# Editing a nanobody against a KTSC domain

How can a binder hold a surface where a polar, glycine-rich loop lies beside helices carrying serines, histidines and arginines? Polar groups that give up water need new hydrogen-bond partners, while nonpolar patches need side chains of a matching shape. The target here was a KTSC domain-containing protein from Pseudomonadota, and the binder was a 121-residue nanobody. Every structure and every effect on binding described below was computed, and none was measured.

Target sequence: MERYRNLSGESGVVAYEAGVDFIRVRFAGGDIYRYDRTRPGARHVERMKRLAQSGRGLSTYISQHVHMAYASKE

Starting nanobody: QVQLVESGGGSVQAGGSLRLSCAASGYTLSIGPVAWFRQAPGKGDERVAVIDGFSGYTNYADSVKGRFTISQDNAKNTVYLQMNSLKPEDTALYYCASSRLTDDDEIEWNWGQGTQVTVSS

Computed backbone of the complex, before any changes:
């Protein structure tokens, strides 16, 4: 996984792995959530990948637009 | 749009405790990461605590670590700041802020009006 930079300092995301059609997100508590085309869908995944790579806004986006709509919890 | 209303401020003797509340209202079904800030007279803003309620992540400024605890009640759309072992240096206007994304993927903070905390020696 790549380190999430957390440039705004507000996020519990510590790392992510971006694939072609998915993103896996590791949180500070150790949980890993997978987001893909099935849940929450491709448009969300693409924006989440962009935010993850920028180091800003990923937690804010999840809270406001994705909520509990992950494909799986590992 | 999230609206934030702080309460629970007041005057207390050094060593005392206060619990601040930040109630979110409006048409948003959830709130994002939430922080408590404070501004003491003649000083800039200091972010004293942050919570990301989805993960349970919390973080504290060194100046308050071990004395302040941030928590969230999602059913009430409310964030709390429990302040223990208060010191005169904790005297400030305390305000909560929630994060949101702009159309350009920038974080903006929605600010409450704040609640005054005064700690007497």
């Amino acid at each position: 996984m790549e380190r999430y930079r957390n440039l705004s300092g507000e996020s519990g995301v510590v790392a992510y792995e971006a694939g072609v059609d998915f993103i896996r997100v590791r949180f500070a508590g150790g949980d890993i959530y997978r987001y893909d085309r099935t849940r929450p869908g491709a448009r969300h995944v693409e924006r989440m990948k962009r935010l993850a790579q920028s180091g800003r806004g990923l937690s804010t986006y999840i809270s406001q637009h994705v909520h509990m709509a992950y494909a799986s919890k590992e | 749009q999230v609206q934030l209303v702080e309460s629970g401020g007041g005057s207390v003797q050094a060593g005392g405790s206060l619990r601040l509340s930040c109630a979110a209202s409006g048409y948003t079904l959830s709130i994002g990461p939430v922080a408590w800030f404070r501004q003491a007279p003649g000083k800039g803003d200091e972010r004293v605590a942050v919570i990301d309620g989805f993960s349970g992540y919390t973080n504290y400024a060194d100046s308050v670590k071990g004395r302040f605890t941030i928590s969230q009640d999602n059913a009430k759309n409310t964030v709390y700041l429990q302040m223990n072992s208060l010191k005169p240096e904790d005297t400030a206007l305390y305000y909560c802020a929630s994060s949101r994304l702009t159309d350009d993927d920038e974080i903006e903070w929605n600010w409450g009006q704040g609640t005054q905390v005064t700690v007497s020696s």

Residues are numbered sequentially along each chain, without an antibody numbering scheme. CDR1, CDR2 and CDR3 are the nanobody's binding loops. Each round edited the best design so far and was compared with it.

## Round 1

Phenylalanine in place of Pro33, in CDR1, decreased predicted affinity. Proline had rested against the target's Glu10, Ser59 and Thr60. The variant had no reliable modelled pose, perhaps because an aromatic ring was too bulky there.

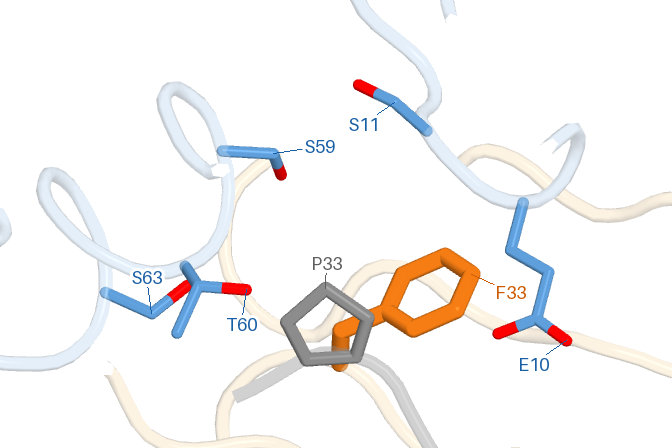
Phenylalanine in place of Pro33 near target Glu10, Ser59 and Thr60, with the old side chain gray, the new orange and target residues blue. Only one of the repeated predictions is pictured each time, with dashes for its possible hydrogen bonds; some don't hold up in repeat predictions, and the text doesn't count them.

## Round 2

Asparagine in place of Ile107, in CDR3, weakened the modelled interaction. Isoleucine had lain against target Glu10 and Gly57. The variant could not be placed confidently, so a preference for nonpolar contact was only an inference.

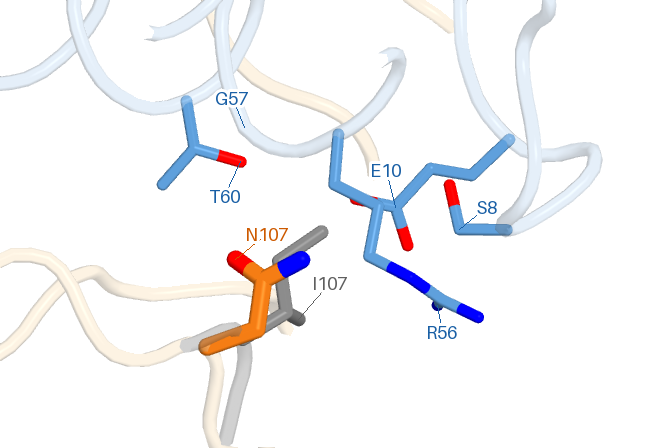
Asparagine in place of Ile107, with target Glu10 and Gly57.

## Round 3

Tyrosine in place of Asp52, in CDR2, was predicted to be harmful. Aspartate had bridged the target's loop and helix, hydrogen-bonding to the Gly12 backbone and to Ser59. No dependable pose emerged; tyrosine probably could not reproduce that short bridge.

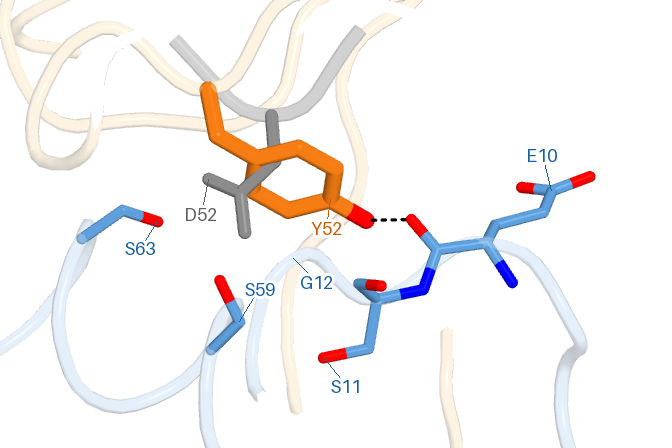
Tyrosine in place of Asp52, with target Gly12 and Ser59.

## Round 4

With arginine in place of Phe54, in CDR2, predicted affinity decreased. The ring had met a hydrophobic patch formed by target Phe27, Tyr33 and Met68. A charge plausibly suited that patch poorly, though the new pose was uncertain.

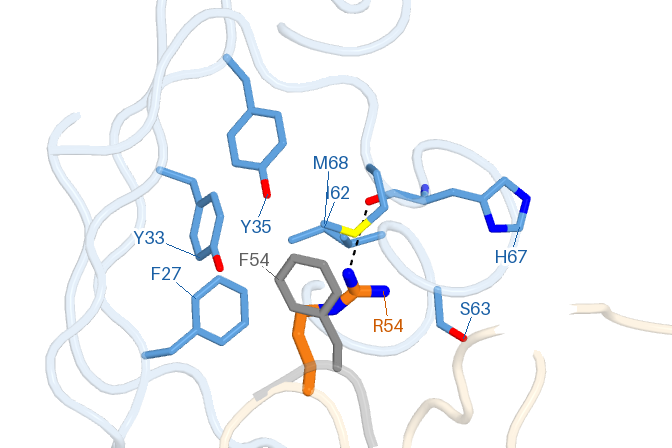
Arginine in place of Phe54, with target Phe27, Tyr33 and Met68.

## Round 5

Arginine in place of Ser55, in CDR2, strengthened the modelled interaction and was carried forward. Serine had touched only target Phe27. Arginine also reached Gly12, Ser59 and Ile62, hydrogen-bonded to Ser63, and made backbone bonds with Ala28 and Gly29. Its long stem and hydrogen-donating tip apparently suited this mixed surface.

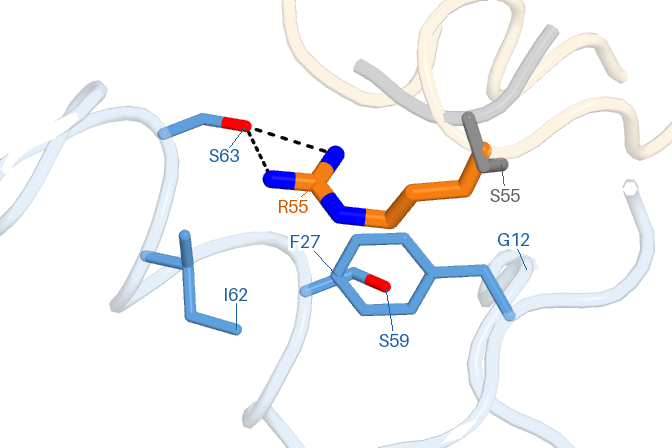
Arginine in place of Ser55, with target Gly12, Phe27, Ser59, Ile62 and Ser63.

## Round 6

Alanine in place of Asp52 decreased predicted affinity sharply and left no credible pose. A methyl group could not replace the hydrogen bonds to target Gly12 and Ser59, suggesting that bulk alone had not explained the tyrosine result.

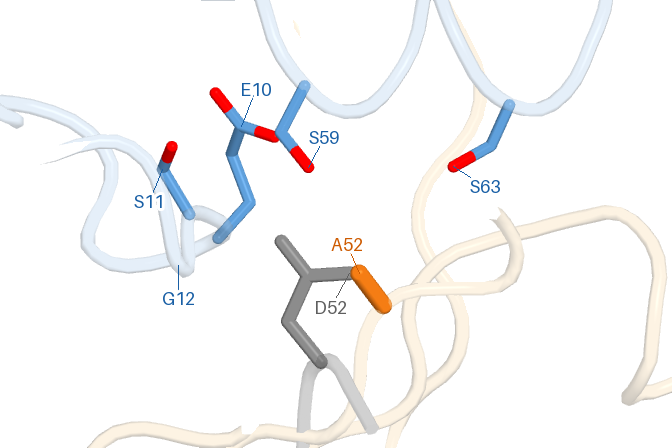
Alanine in place of Asp52, with target Gly12 and Ser59.

## Round 7

Proline in place of Gly32 (CDR1) and glutamate in place of Asp103 (CDR3) together increased predicted affinity, and both were kept. Glycine had grazed target Ser63, whereas proline packed against Thr60 and may have stiffened the loop. Nearby, binder Leu29 gained contact with target His65, and binder Ser30 gained hydrogen bonds to Ser63 and His67. Either acid at 103 only brushed target Arg47. Neither edit could be credited alone.

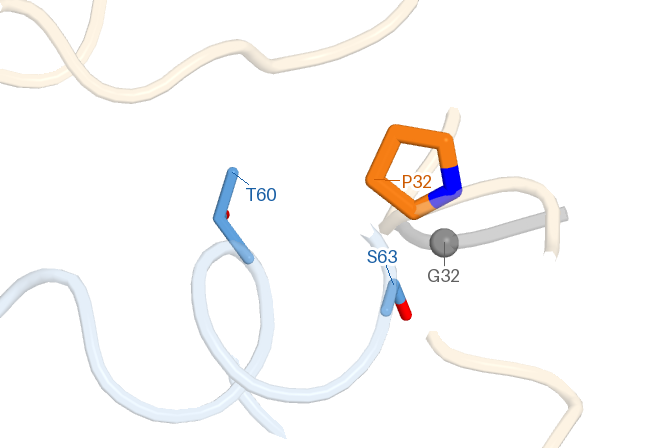
Proline in place of Gly32, with target Thr60 and Ser63.

## Round 8

Methionine in place of Leu29, in CDR1, was predicted to be harmless but brought no gain, so leucine stayed. Methionine preserved leucine's contacts with target His65, Val66 and His67 and added Gln64, while binder Pro32 lost Thr60. Either nonpolar chain seemed adequate.

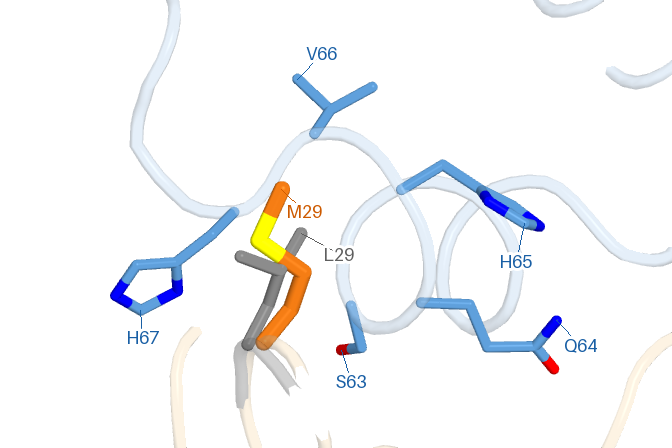
Methionine in place of Leu29, with target Gln64 through His67.

## Round 9

The modelled interaction got weaker with arginine in place of Leu29. Of leucine's three target partners, only His67 remained, and binder Ser30 lost its hydrogen bonds to Ser63. This helix end appeared to prefer an uncharged neighbour.

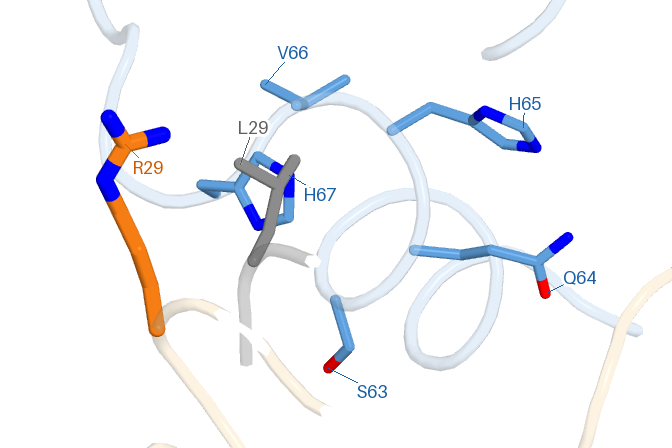
Arginine in place of Leu29, with target Ser63 through His67.

## Round 10

Tyrosine in place of Arg55 decreased predicted affinity. It retained the target's Phe27 and the backbone bond to Gly29, but lost Gly12, Ala28, Ser59 and Ser63. A rigid ring presumably could not follow arginine's path to the serines.

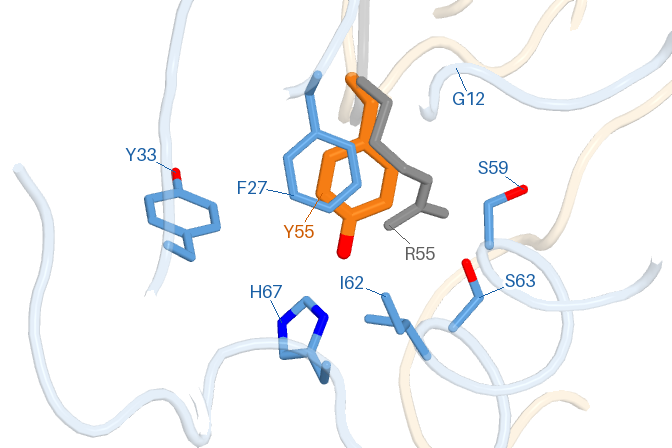
Tyrosine in place of Arg55, with target Phe27, Ser59 and Ser63.

## Round 11

Proline in place of Asp105 and valine in place of Ile107, both in CDR3, were predicted to be very harmful. Aspartate had formed a salt bridge with target Arg47 and touched Leu51; isoleucine had contacted Ser8, Gly57 and Thr60. Without a trustworthy pose, lost charge, a distorted loop and shorter reach all remained possible causes.

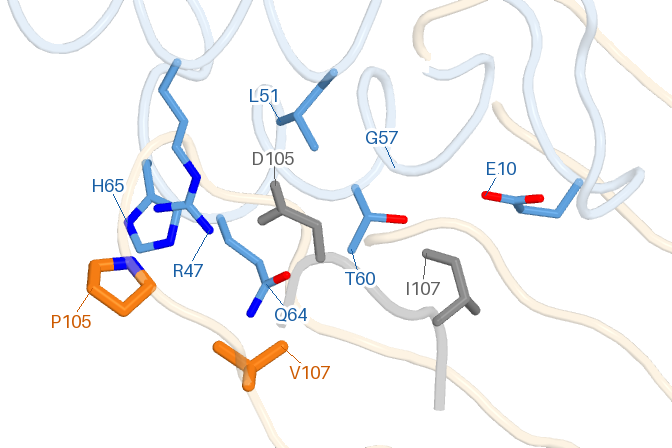
Proline in place of Asp105 and valine in place of Ile107, laid onto the earlier pose, with target Arg47, Leu51 and Thr60.

## Round 12

Aspartate in place of Leu29, with serine in place of Arg55, made the modelled interaction much weaker. Aspartate abandoned target His65 and Val66 and scarcely reached His67, while serine kept only Phe27. Binder Phe54 regained its hydrophobic patch, apparently without offsetting the two losses.

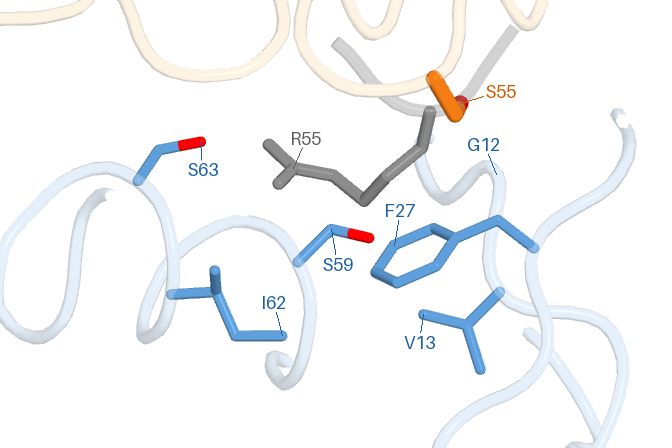
Serine in place of Arg55, with target Phe27, Ser59 and Ser63.

## Round 13

Predicted affinity decreased steeply with glycine in place of both Pro32 and Arg55. Position 32 lost target Thr60, and position 55 kept only its backbone bonds to Ala28 and Gly29. Lost side-chain contacts and added flexibility may both have contributed.

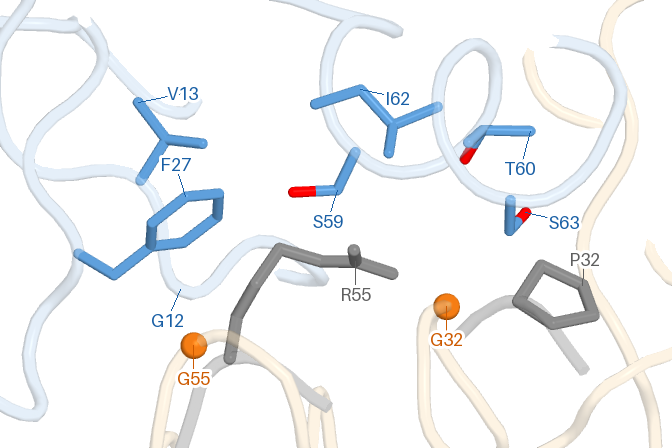
Glycine in place of Arg55 and Pro32, with target Phe27, Ser59, Thr60 and Ser63.

## Round 14

Asparagine in place of Asp52 greatly weakened the modelled interaction, and no convincing pose remained. The amide nearly matches aspartate in size but is neutral and swaps an acceptor for a donor. Together with tyrosine and alanine, it suggested that the bridge between target Gly12 and Ser59 needed the carboxylate itself.

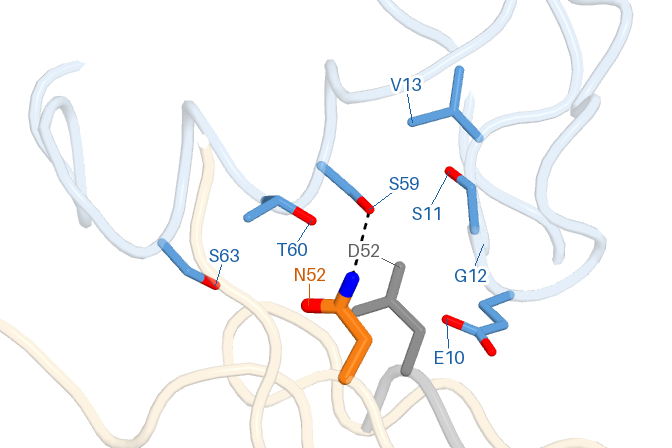
Asparagine in place of Asp52, with target Gly12 and Ser59.

## Round 15

Aspartate in place of both Ser30 (CDR1) and Gly56 (CDR2) was predicted to be harmful. Asp30 still bonded to target His67 but lost serine's side-chain bond to the Ser63 backbone, probably because a carboxylate cannot donate hydrogen. Asp56 pressed on Gly29, which glycine had only skimmed, and binder Arg55 lost its bond to Ala28. Either edit could have been responsible.

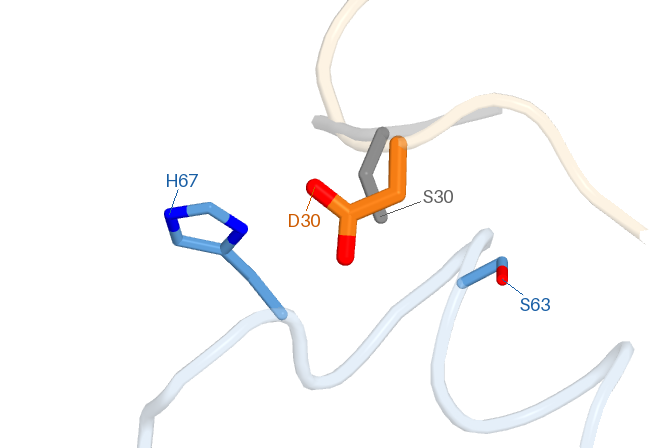
Aspartate in place of Ser30, with target Ser63 and His67.

## Round 16

Glutamate in place of Pro32, with leucine in place of Tyr57 (CDR2), caused a large decrease in predicted affinity. Proline had touched target Thr60, and tyrosine had covered Glu10, Ser11 and Gly12. A flat ring may suit that loop, but the pose was unresolved and the edits' effects inseparable.

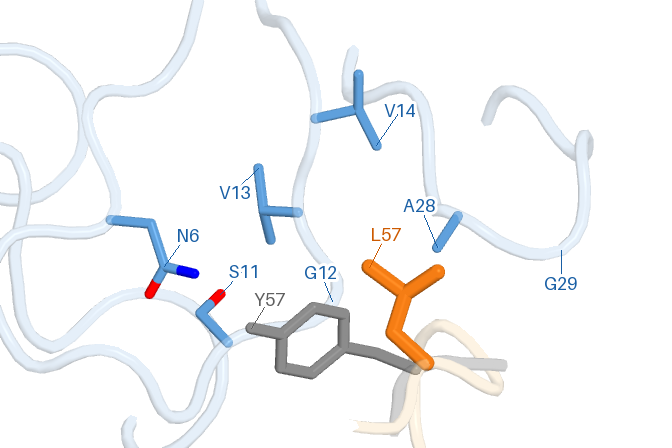
Leucine in place of Tyr57, laid onto the earlier pose, with target Ser11 and Gly12.

## Round 17

Phenylalanine in place of Val50, in CDR2, was predicted to be severely harmful. Valine had sat against target Glu10. The larger ring may have crowded that loop, although no reliable pose was available to confirm it.

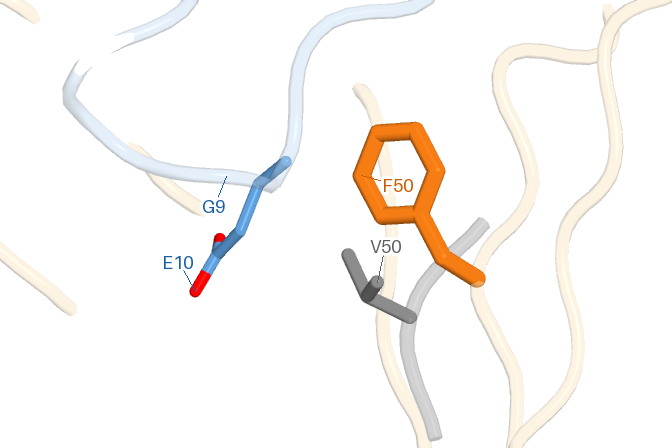
Phenylalanine in place of Val50, with target Gly9 and Glu10.

## Round 18

Leucine in place of Ile107 increased predicted affinity and was retained. Isoleucine had touched target Ser8, Gly57 and Thr60; leucine touched only Thr60, which binder Leu101 now also reached. Moving the side chain's branch may have eased packing there, but the contacts did not fully explain the gain.

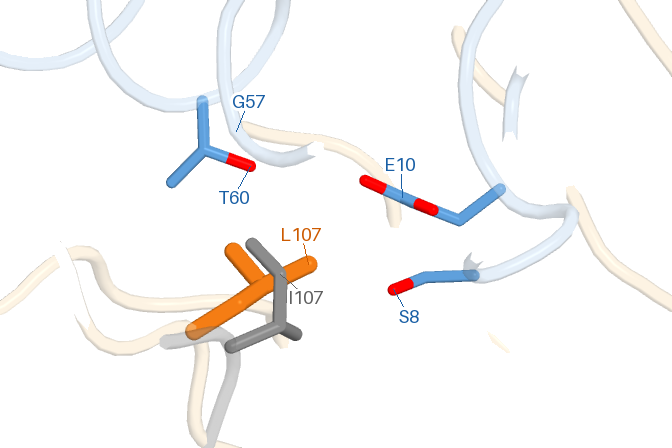
Leucine in place of Ile107, with target Ser8, Gly57 and Thr60.

## Round 19

With lysine in place of Arg55, the modelled interaction got far weaker. Lysine kept arginine's target partners, including hydrogen bonds to Ser59 and Ser63, so its own contacts did not explain the drop. Binder Pro33, Asp52 and Leu101 lost contact with Ser59, Ser11 and Thr60, respectively, hinting that arginine's flat guanidinium seated the interface better.

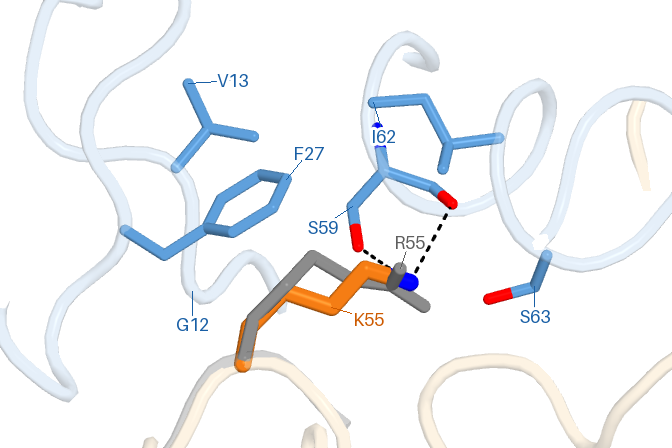
Lysine in place of Arg55, with target Phe27, Ser59 and Ser63.

## The resulting design

The best design overall came from round 18 and carried Pro32, Arg55, Glu103 and Leu107. Its interface was modelled with confidence, and its predicted affinity was far above that of the starting nanobody.

Final sequence: QVQLVESGGGSVQAGGSLRLSCAASGYTLSIPPVAWFRQAPGKGDERVAVIDGFRGYTNYADSVKGRFTISQDNAKNTVYLQMNSLKPEDTALYYCASSRLTEDDELEWNWGQGTQVTVSS

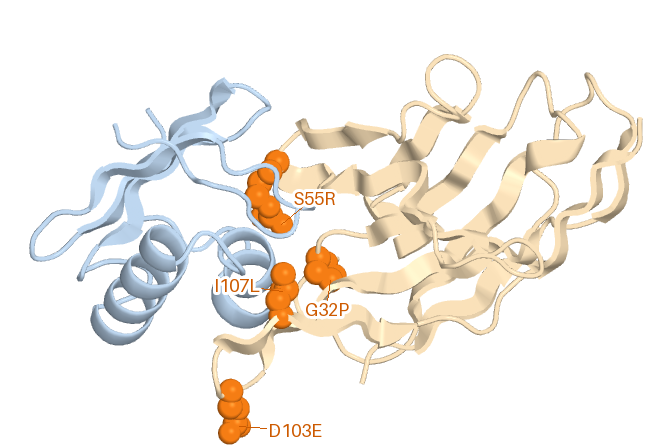
The whole final complex, with the target pale blue, the binder pale orange and side chains that differ from the start as orange spheres.

## What this target wants from a binder

The predictions favored two specific CDR2 side chains: aspartate at 52, linking target Gly12 and Ser59, and arginine at 55, running past Phe27 to Ser59 and Ser63. Even their close relatives, asparagine and lysine, were strongly disfavored.

Around them, the predictions favored nonpolar residues of suitable shape: leucine or methionine at 29 against target His65 through His67, compact Pro33 and Val50 beside Glu10, phenylalanine at 54, and leucine at 107 on Thr60. Binder Ser30, Pro32, Tyr57 and Asp105, the last paired with target Arg47, also looked worth keeping, though they were changed only in paired edits.

The changes to avoid, by these predictions, were aromatic bulk at 33 or 50, arginine at 29 or 54, asparagine at 107, and the replacements tried for Asp52 and Arg55.